Nanobody recognition of a paired-helix face on an A/B barrel protein

The target is a stress responsive A/B barrel domain protein from Pseudomonadota, and the sequence shown may be only one domain of it. The binder is a nanobody. The site poses a familiar problem in molecular recognition: two helices present a shallow strip of small and medium nonpolar side chains, and charged and polar groups fringe that strip. A binder must cover the nonpolar strip closely while giving the fringe suitable partners.

Target: MIEHCVFIRFQDDVVPEKCLQLVQAFEDLQGQMDGLVSISAGHNTPFEAKSHGFEYGFIARFTSNKALLAYQADPRHQVLGAALVAHAQGGLDGIFVFDLAHS

Starting binder: QVQLVESGGGLVQAGGSLRLSCAASGYTKSIQWMGWFRQAPGKEREGVAAMKDKPPLTLYADSVKGRFTISRDKGKNTVYLQMDSLKPEDTATYYCAAFYLSKSFKDEVQWGQGTQVTVSS

Modelled complex:
């Protein structure tokens, strides 16, 4: 199992409603791909103030590395990902990815 | 099940404008996303812009943000790409795409045949 964690530091001019909509759009991929177990999108609950500006994101759960790679290559994902880069502060620098492998 | 027909491509000078159209026909009521991709010679196909109605959302690649505008004619299932301030780098074949999103089965992306856009310097 892999938890594909993607968190975004959005540009200052992107209003909170748009930030949330951009990450929630990834939930439209639910049920569309083999090995994609779930996608959940949302915002930081800032109890510890340690997010470093990464206030929005999603977690996608995959059964395997192969499933994650197929997801990344899918045209539906590619348009969603391009939009994140276009709204992220500093482009790719505003996108944090952590792939947590577990049993 | 869905047929996509693009139009509006052509040759234009740098700084010029074009408007692409994509008409969807057939079983269109299940379409959730419509958008535009492009492919330049020797490069991989890239996403340019997309939109959905529920909730309303428009998406743009960074390279076209502020220059291109995607829109939809709700009465005709037609999506448009208004392309302004065109650059030679925008030269590509532009493809319309439709995405079916269903819990019951996986849908493949439906593609149009493509329309050529050439921007001369």
């Amino acid at each position: 199992m892999i938890e594909h964690c993607v968190f975004i530091r959005f540009q200052d001019d992107v209003v909170p409603e748009k930030c949330l909509q951009l990450v929630q759009a990834f939930e439209d991929l639910q049920g569309q791909m083999d090995g994609l177990v779930s996608i959940s999108a949302g915002h930081n609950t800032p109890f510890e103030a340690k997010s470093h500006g990464f206030e929005y994101g999603f977690i996608a759960r995959f059964t395997s590395n192969k499933a994650l790679l197929a997801y990344q290559a899918d045209p539906r994902h590619q348009v969603l990902g391009a939009a994140l880069v276009a709204h992220a502060q500093g482009g790719l620098d505003g996108i944090f990815v952590f792939d947590l492998a577990h049993s | 099940q869905v047929q996509l027909v693009e139009s509006g491509g052509g040759l234009v000078q740098a700084g010029g404008s074009l408007r692409l159209s994509c008409a969807a026909s057939g079983y269109t009521k299940s379409i959730q996303w419509m958008g535009w991709f492009r492919q330049a010679p020797g490069k991989e196909r890239e996403g340019v812009a997309a939109m959905k109605d529920k909730p309303p959302l428009t998406l743009y690649a960074d390279s076209v943000k502020g220059r291109f505008t995607i829109s939809r004619d709700k009465g005709k299932n037609t999506v448009y790409l208004q392309m302004d301030s065109l650059k030679p780098e925008d030269t590509a074949t532009y493809y319309c795409a439709a995405f079916y999103l269903s819990k019951s089965f996986k849908d493949e992306v439906q593609w149009g045949q493509g329309t050529q856009v050439t921007v001369s310097s």

Both chains are numbered sequentially from their first residue, so the nanobody numbers follow no antibody scheme. The structures and outcomes described here are all computed; no experiment has yet tested any of them.

On the target, A25, V79, L80 and A83 form the nonpolar strip, with P75 at one end. K18, Q21, D28, Q32 and R76 supply the polar fringe. In the starting model, the binder's CDR2 covers much of the strip: A50 meets V79, L57 lies against K18 and Q21, and L59 sits on L80 and A83. Binder K52 forms a salt bridge with target D28. From CDR1, W33 touches A25 and L80 and hydrogen-bonds to D28. In CDR3, F99 lies on R76, V109 covers P75 and R76, and L101 and S102 approach Q32. This design is the first incumbent.

Trial 1 makes two substitutions, W33M in CDR1 and V109I in CDR3. Binding to the target under this pair is predicted to be severely impaired, and the incumbent stays. W33 had contacted A25 and L80 and hydrogen-bonded to D28, while V109 had covered P75 and R76. The variant's model gives no trustworthy placement, so its new contacts cannot be read. Methionine cannot replace tryptophan's side-chain hydrogen bond, which may matter here, but the pair does not show which change is responsible.

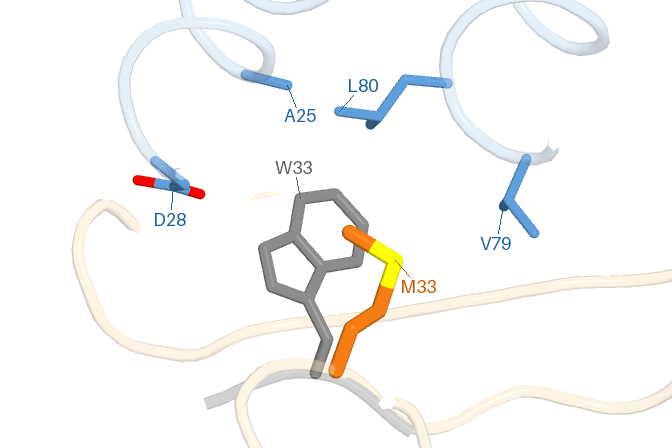
W33M near target residues A25, D28, V79 and L80, with the old side chain in gray, the new one in orange and the target's residues in blue. In every panel, a dashed line is a polar contact in that particular model; some don't hold up in repeat predictions, and the text doesn't count them.

Trial 2 combines T58E in CDR2 with L101D, S102A and V109I in CDR3. The interaction between the target and this variant is predicted to benefit plainly, and all four substitutions are carried forward. T58 had made a backbone hydrogen bond to K18; E58 keeps only a light contact there, though its negative charge suits a lysine. D101 exchanges L101's contacts with D28 and Q32 for a slight one with Q32. A102 gives up a backbone hydrogen bond to Q32 but rests on G31 and Q32, and the backbone of Y100 now bonds to Q32. I109 keeps V109's contacts with P75 and R76. The gain belongs to the set, not to any one member.

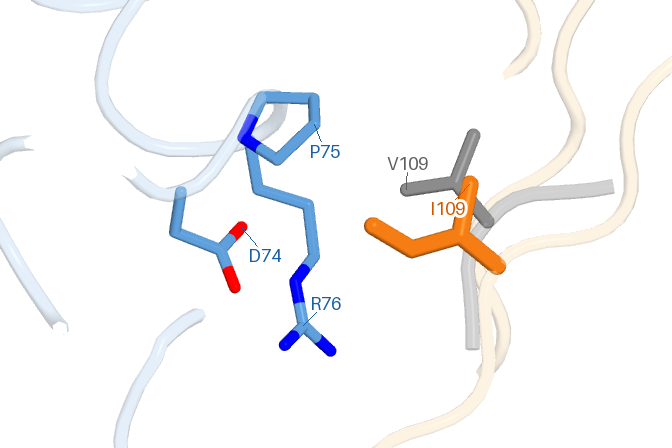
V109I beside target residues D74, P75 and R76.

Trial 3 introduces L57M in CDR2 and Y100L, D101T and A102Y in CDR3. Predicted affinity for the target goes down, and by a large margin, so the incumbent stays. Before the change, L57 covered K18 and Q21, the Y100 backbone bonded to Q32, D101 grazed Q32, and A102 lay against G31 and Q32. None of these contacts can be traced in the variant, whose placement is uncertain. The bulk of tyrosine at 102 may crowd the loop beside Q32, but four simultaneous changes leave the cause open.

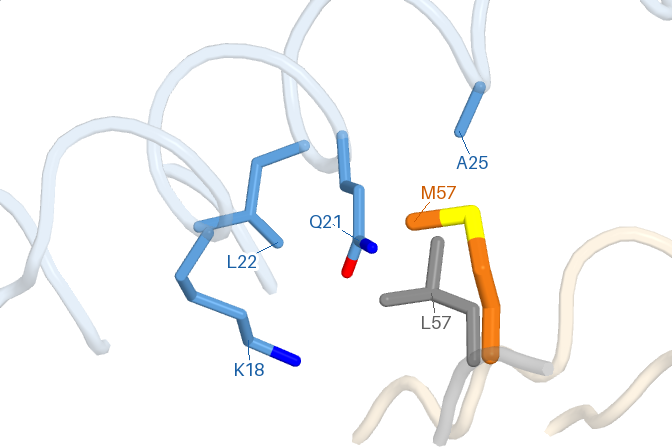
L57M near target residues K18, Q21, L22 and A25.

Trial 4 tests L59Y in CDR2 with D107E and E108I in CDR3. With these in place, predicted binding falls steeply, and the incumbent is retained. L59 had occupied the nonpolar surface of L80 and A83, D107 had made a backbone hydrogen bond to Q32, and E108 had lightly touched R76. The model no longer settles on a placement. Tyrosine is larger and more polar than leucine, which may suit the small A83 poorly; the other two substitutions could equally contribute.

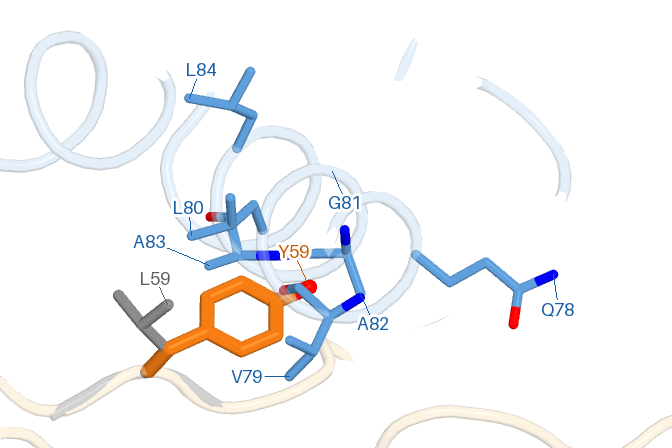
L59Y, laid onto the earlier design's pose, among target residues Q78, V79, L80, G81, A82, A83 and L84.

Trial 5 makes F99R, D101N and E108D, all in CDR3. If these are made, the binder is expected to bind the target much worse, so they are not kept. F99 had lain against R76, while D101 and E108 had made only slight contacts, with Q32 and R76 respectively. The variant has no reliable placement to compare. An arginine at 99 would bring positive charge towards R76, a likely source of repulsion, although the trial does not isolate it.

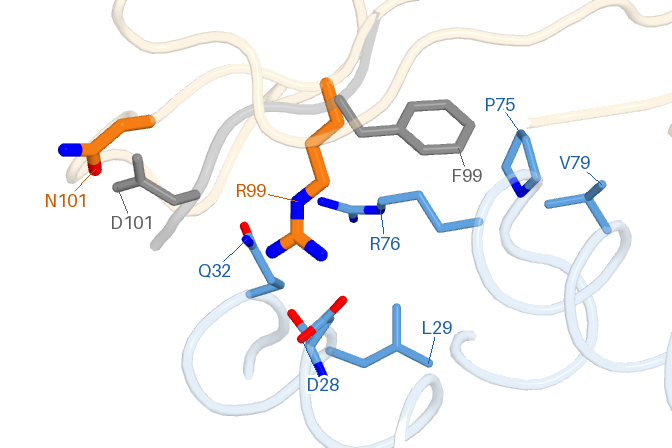
F99R and D101N, laid onto the earlier design's pose, near target residues D28, L29, Q32, P75, R76 and V79.

Trial 6 makes the single substitution W33M in CDR1. Relative to the incumbent, it is predicted to strengthen the association with the target plainly, and it is carried forward. W33's contacts with A25 and L80 and its hydrogen bond to D28 disappear; M33 instead meets R76 and V79. Around it, K52 gains A25, F99 gains P75, and L57 exchanges K18 for L22. There are losses too: L59 leaves L80, and the binder's own Q32 no longer hydrogen-bonds to target D28. Methionine is smaller than tryptophan, which may let neighboring side chains settle closer. The same substitution belonged to the failed pair of trial 1, so its effect seems to depend on the surrounding sequence or on its partner there.

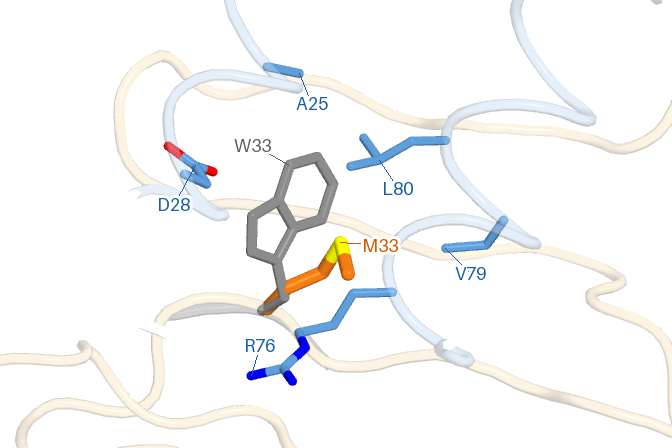
W33M near target residues A25, D28, R76, V79 and L80.

Trial 7 combines D53F and P55N in CDR2 with E108P in CDR3. Binding to the target under these three is predicted to be plainly improved, and they join the incumbent. Neither D53 nor F53 has a lasting contact with the target, and N55 gives up P55's slight touch on Q21. P108 grazes R76. The larger shifts lie elsewhere: L57 regains K18, and L59 reaches both V79 and L80. Losses occur around the binder's Q32, Y100 and A102. Fuller leucine coverage of the nonpolar strip may explain the gain, but no single substitution can be credited.

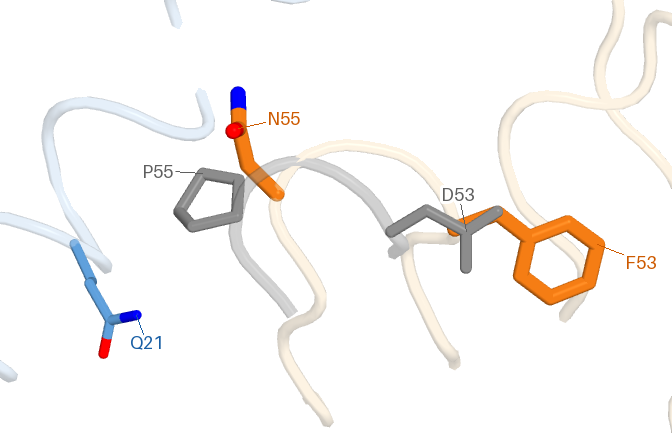
P55N and D53F, with target residue Q21.

Trial 8 makes F99Y and P108L in CDR3. The interaction between the target and this variant is predicted to suffer badly, and the incumbent stays. F99 had rested on P75 and R76, and P108 had touched R76 lightly; the new model places neither replacement dependably. Tyrosine keeps the aromatic ring but adds a polar hydroxyl, which may fit poorly beside P75. P108L changed at the same time, so the blame remains shared.

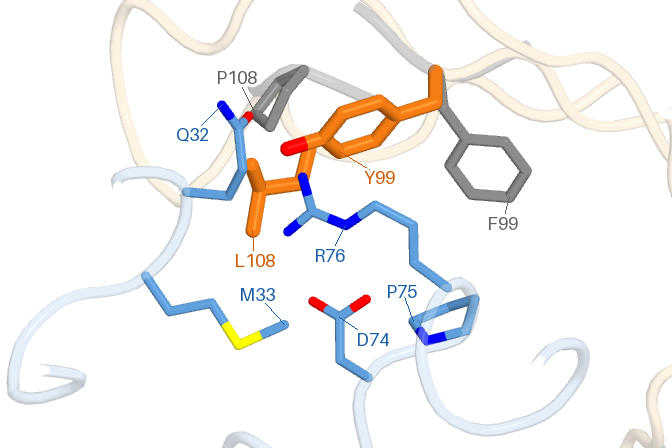
F99Y and P108L, laid onto the earlier design's pose, near target residues Q32, M33, D74, P75 and R76.

Trial 9 introduces Y100V and F105T in CDR3. Predicted affinity for the target goes up plainly, and both substitutions are carried forward. Y100 had skimmed Q32 and R76, whereas V100 touches only Q32, and lightly. Position 105 has no lasting target contact before or after. The one recorded gain is at I109, which now lies against R76. The smaller side chains may ease the packing of CDR3, but the two effects are not separated.

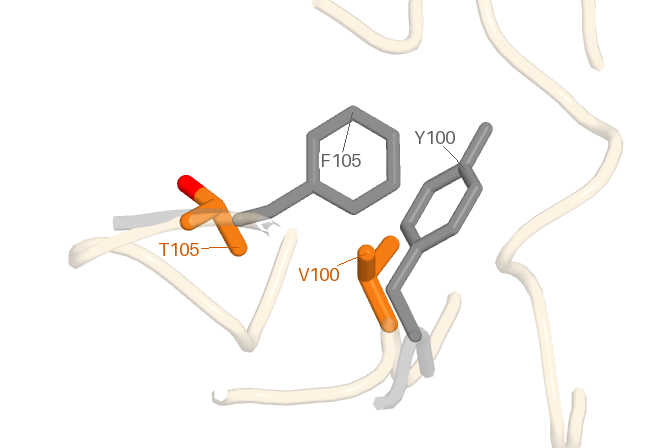
Y100V and F105T, with no target residue close enough to be drawn.

Trial 10 makes the single substitution L57T in CDR2. With it in place, predicted binding falls sharply, and the incumbent is unchanged. L57 had covered K18, Q21 and L22, but the variant has no dependable placement. Threonine is shorter and more polar than leucine, so it probably covers this surface less well. Here the loss can be assigned to position 57 alone.

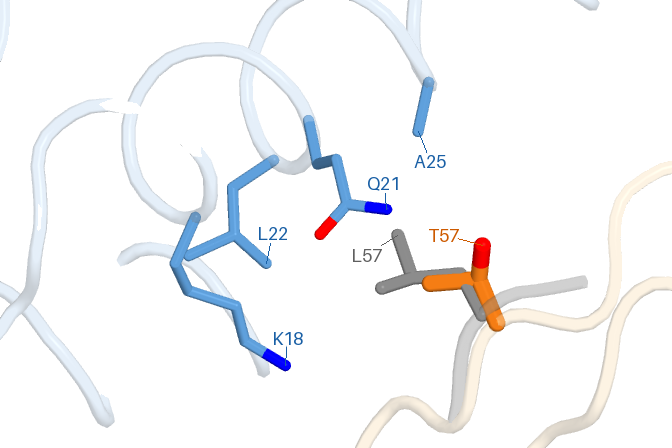
L57T, laid onto the earlier design's pose, near target residues K18, Q21, L22 and A25.

Trial 11 makes L57E in CDR2 with A102P and P108S in CDR3. If these are made, the binder is expected to bind the target far less well, so none is kept. L57 had its contacts with K18, Q21 and L22; A102 lay on Q32 and made a backbone hydrogen bond to it; P108 grazed R76. No secure placement remains. Glutamate could attract K18, but its charge is ill suited to L22. Proline at 102 may also disturb the backbone bond, so the cause is not isolated.

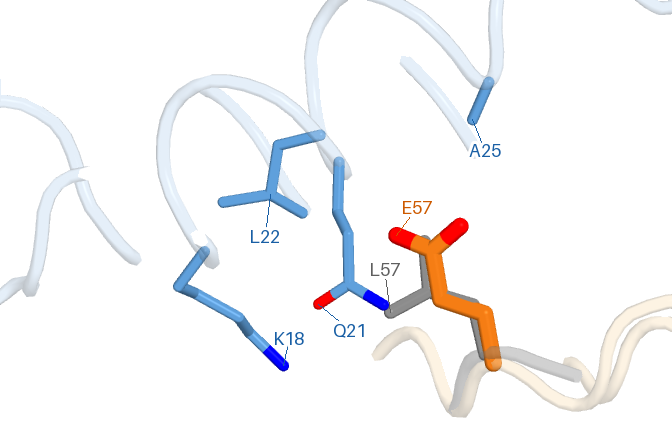
L57E, laid onto the earlier design's pose, near target residues K18, Q21, L22 and A25.

Trial 12 makes A50G alone, in CDR2. Relative to the incumbent, it is predicted to leave the association with the target essentially unaltered, and it is not adopted. G50 makes a slighter contact with V79 than A50 did, M33 loses V79, and L59 loses L80. Such losses might be expected to lower the predicted affinity, so the contacts do not explain the level result.

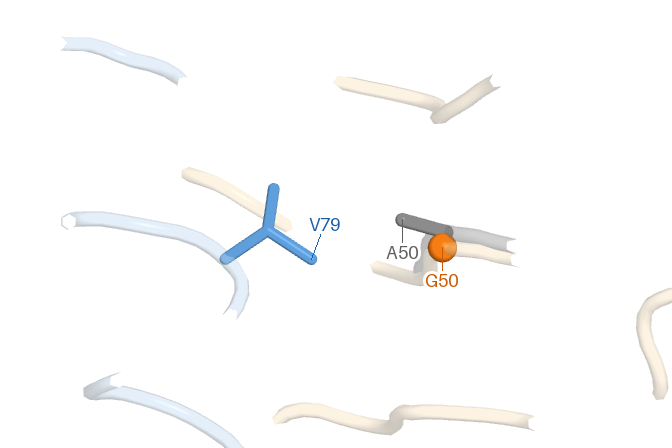
A50G beside target residue V79.

Trial 13 combines A50V and L57T in CDR2 with I109S in CDR3. Binding to the target under this set is predicted to be gravely impaired, and the incumbent stays. A50 had met V79, L57 had covered K18, Q21 and L22, and I109 had lain on P75 and R76; the variant's placement is unreliable. L57T alone had already brought a large predicted loss, so it may suffice here. What A50V and I109S add cannot be told.

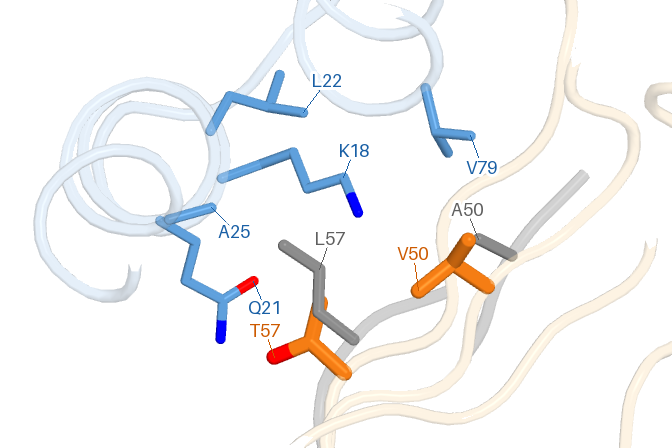
L57T and A50V near target residues K18, Q21, L22, A25 and V79.

Trial 14 makes V100P alone, in CDR3. The interaction between the target and this variant is predicted to suffer plainly, though without the collapse seen in some other trials, and the incumbent is kept. P100 still brushes Q32 and adds a slight contact with R76, but I109 loses its hold on R76. Proline restricts the backbone, which may shift the loop and pull I109 away.

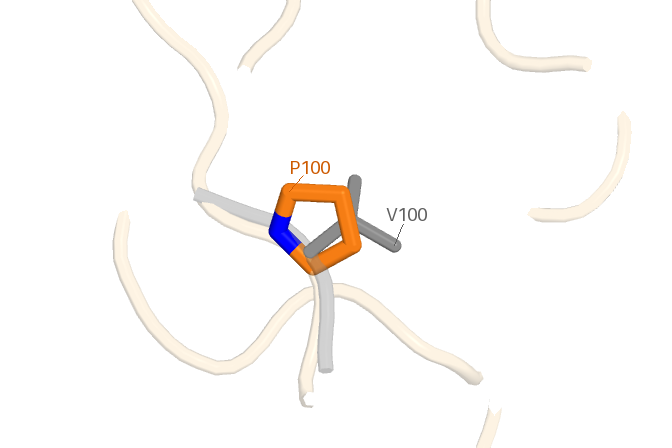
V100P, with no target residue close enough to be drawn.

Trial 15 tests K52N, E58S and L59I in CDR2 with I109E in CDR3. Predicted affinity for the target goes down heavily, and the incumbent stays. K52 had touched A25 and formed the salt bridge with D28, E58 had lightly met K18, L59 had covered V79, L80 and A83, and I109 had covered P75 and R76. The model cannot place the variant with assurance. Asparagine has no charge with which to keep the salt bridge, a plausible contributor among four.

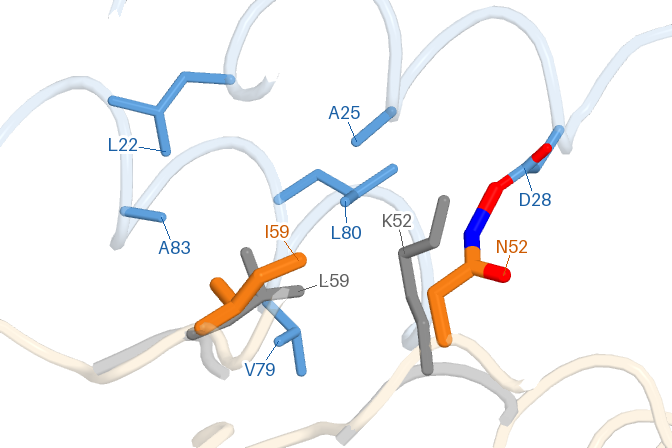
L59I and K52N near target residues L22, A25, D28, V79, L80 and A83.

Trial 16 makes the single substitution L57F in CDR2. With it in place, predicted binding falls greatly, and the incumbent is retained. Unlike L57T, this variant keeps a readable interface: F57 still lies on K18, Q21 and L22. The recorded loss is at L59, which no longer meets L80. Phenylalanine's larger, flat ring may displace that neighbor, although one lost contact hardly accounts for so large a drop.

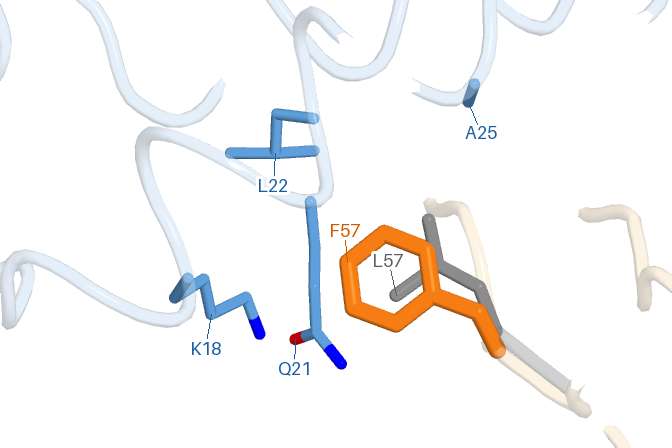
L57F near target residues K18, Q21, L22 and A25.

Trial 17 makes M34V alone, in CDR1. If it is made, the binder is expected to bind the target about equally well, and the incumbent is not replaced. Neither M34 nor V34 has a lasting contact with the target. Exchanging one nonpolar side chain for another away from the contact surface plausibly changes little.

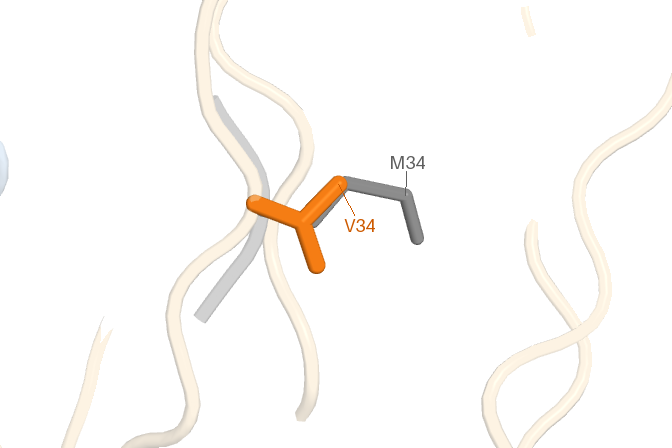
M34V, with no target residue close enough to be drawn.

Trial 18 makes L59A alone, in CDR2. Relative to the incumbent, it is predicted to weaken the association with the target greatly, and it is not kept. L59 had covered V79, L80 and A83, and the variant finds no settled placement. Alanine is nonpolar but much smaller, so it probably leaves part of this surface uncovered. The loss belongs to position 59 alone.

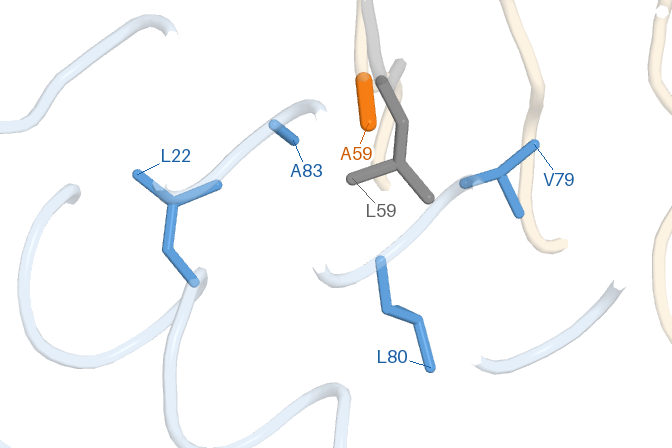
L59A, laid onto the earlier design's pose, near target residues L22, V79, L80 and A83.

Trial 19 makes L57Y and L59Q in CDR2 with A102D and I109V in CDR3. Binding to the target under these four is predicted to be greatly impaired, and the incumbent stands. Both leucines' contacts along the strip, A102's contacts with Q32 and I109's with P75 and R76 can no longer be read with confidence. Glutamine is polar where L59 met nonpolar side chains, a likely handicap, but the changes are not separated.

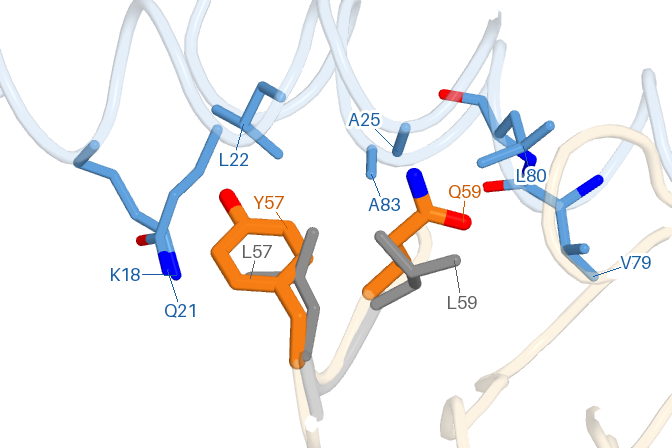
L57Y and L59Q, laid onto the earlier design's pose, near target residues K18, Q21, L22, A25, V79, L80 and A83.

The overall best is therefore the design adopted in trial 9, which is predicted to bind far better than the starting nanobody.

Final binder: QVQLVESGGGLVQAGGSLRLSCAASGYTKSIQMMGWFRQAPGKEREGVAAMKFKNPLELYADSVKGRFTISRDKGKNTVYLQMDSLKPEDTATYYCAAFVDAKSTKDPIQWGQGTQVTVSS

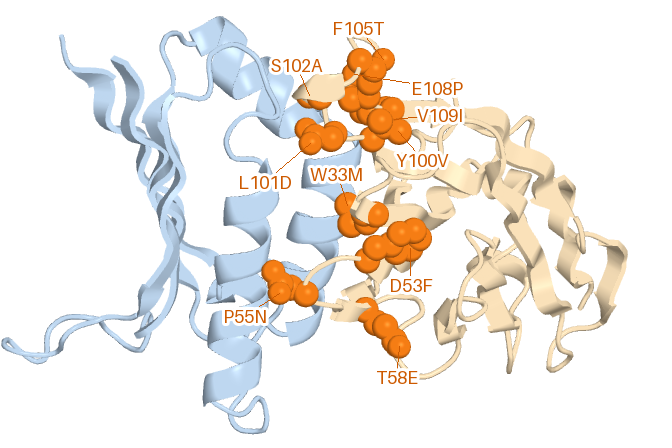
The whole final complex, with the target in pale blue, the binder in pale orange, and the side chains that differ from the start as orange spheres.

What this target wants from a binder, as far as the predictions show, is first a pair of leucines in CDR2. L57 covers K18, Q21 and L22, and L59 covers V79, L80 and A83. The predictions favor leucine itself at both positions. At 57, threonine and phenylalanine each bring a large predicted loss alone; at 59, alanine does. Every other replacement tried at either position also sits in a failing set, though always with partners. Position 50 needs only something small beside V79, since alanine and glycine rank about equally; valine is untested alone.

At position 33, methionine is favored over tryptophan in the later background, but not when paired with V109I in the starting one. K52 is worth keeping for its salt bridge with D28, although its only replacement came in a group.

In CDR3, the predictions favor nonpolar F99 and I109 over P75 and R76. Arginine and tyrosine at 99, and serine, glutamate and valine as replacements for I109, appear only in failing sets, so these preferences remain provisional. Near Q32, D101 and the small A102 serve the best design, again without isolated proof. Proline is best avoided at 100, where it lowers predicted binding by itself, yet it is accepted at 108 within an improved set. Overall, the predictions favor closely fitted nonpolar side chains over the strip and a matching charge at D28, and they warn against trimming, enlarging or polarizing the two central leucines.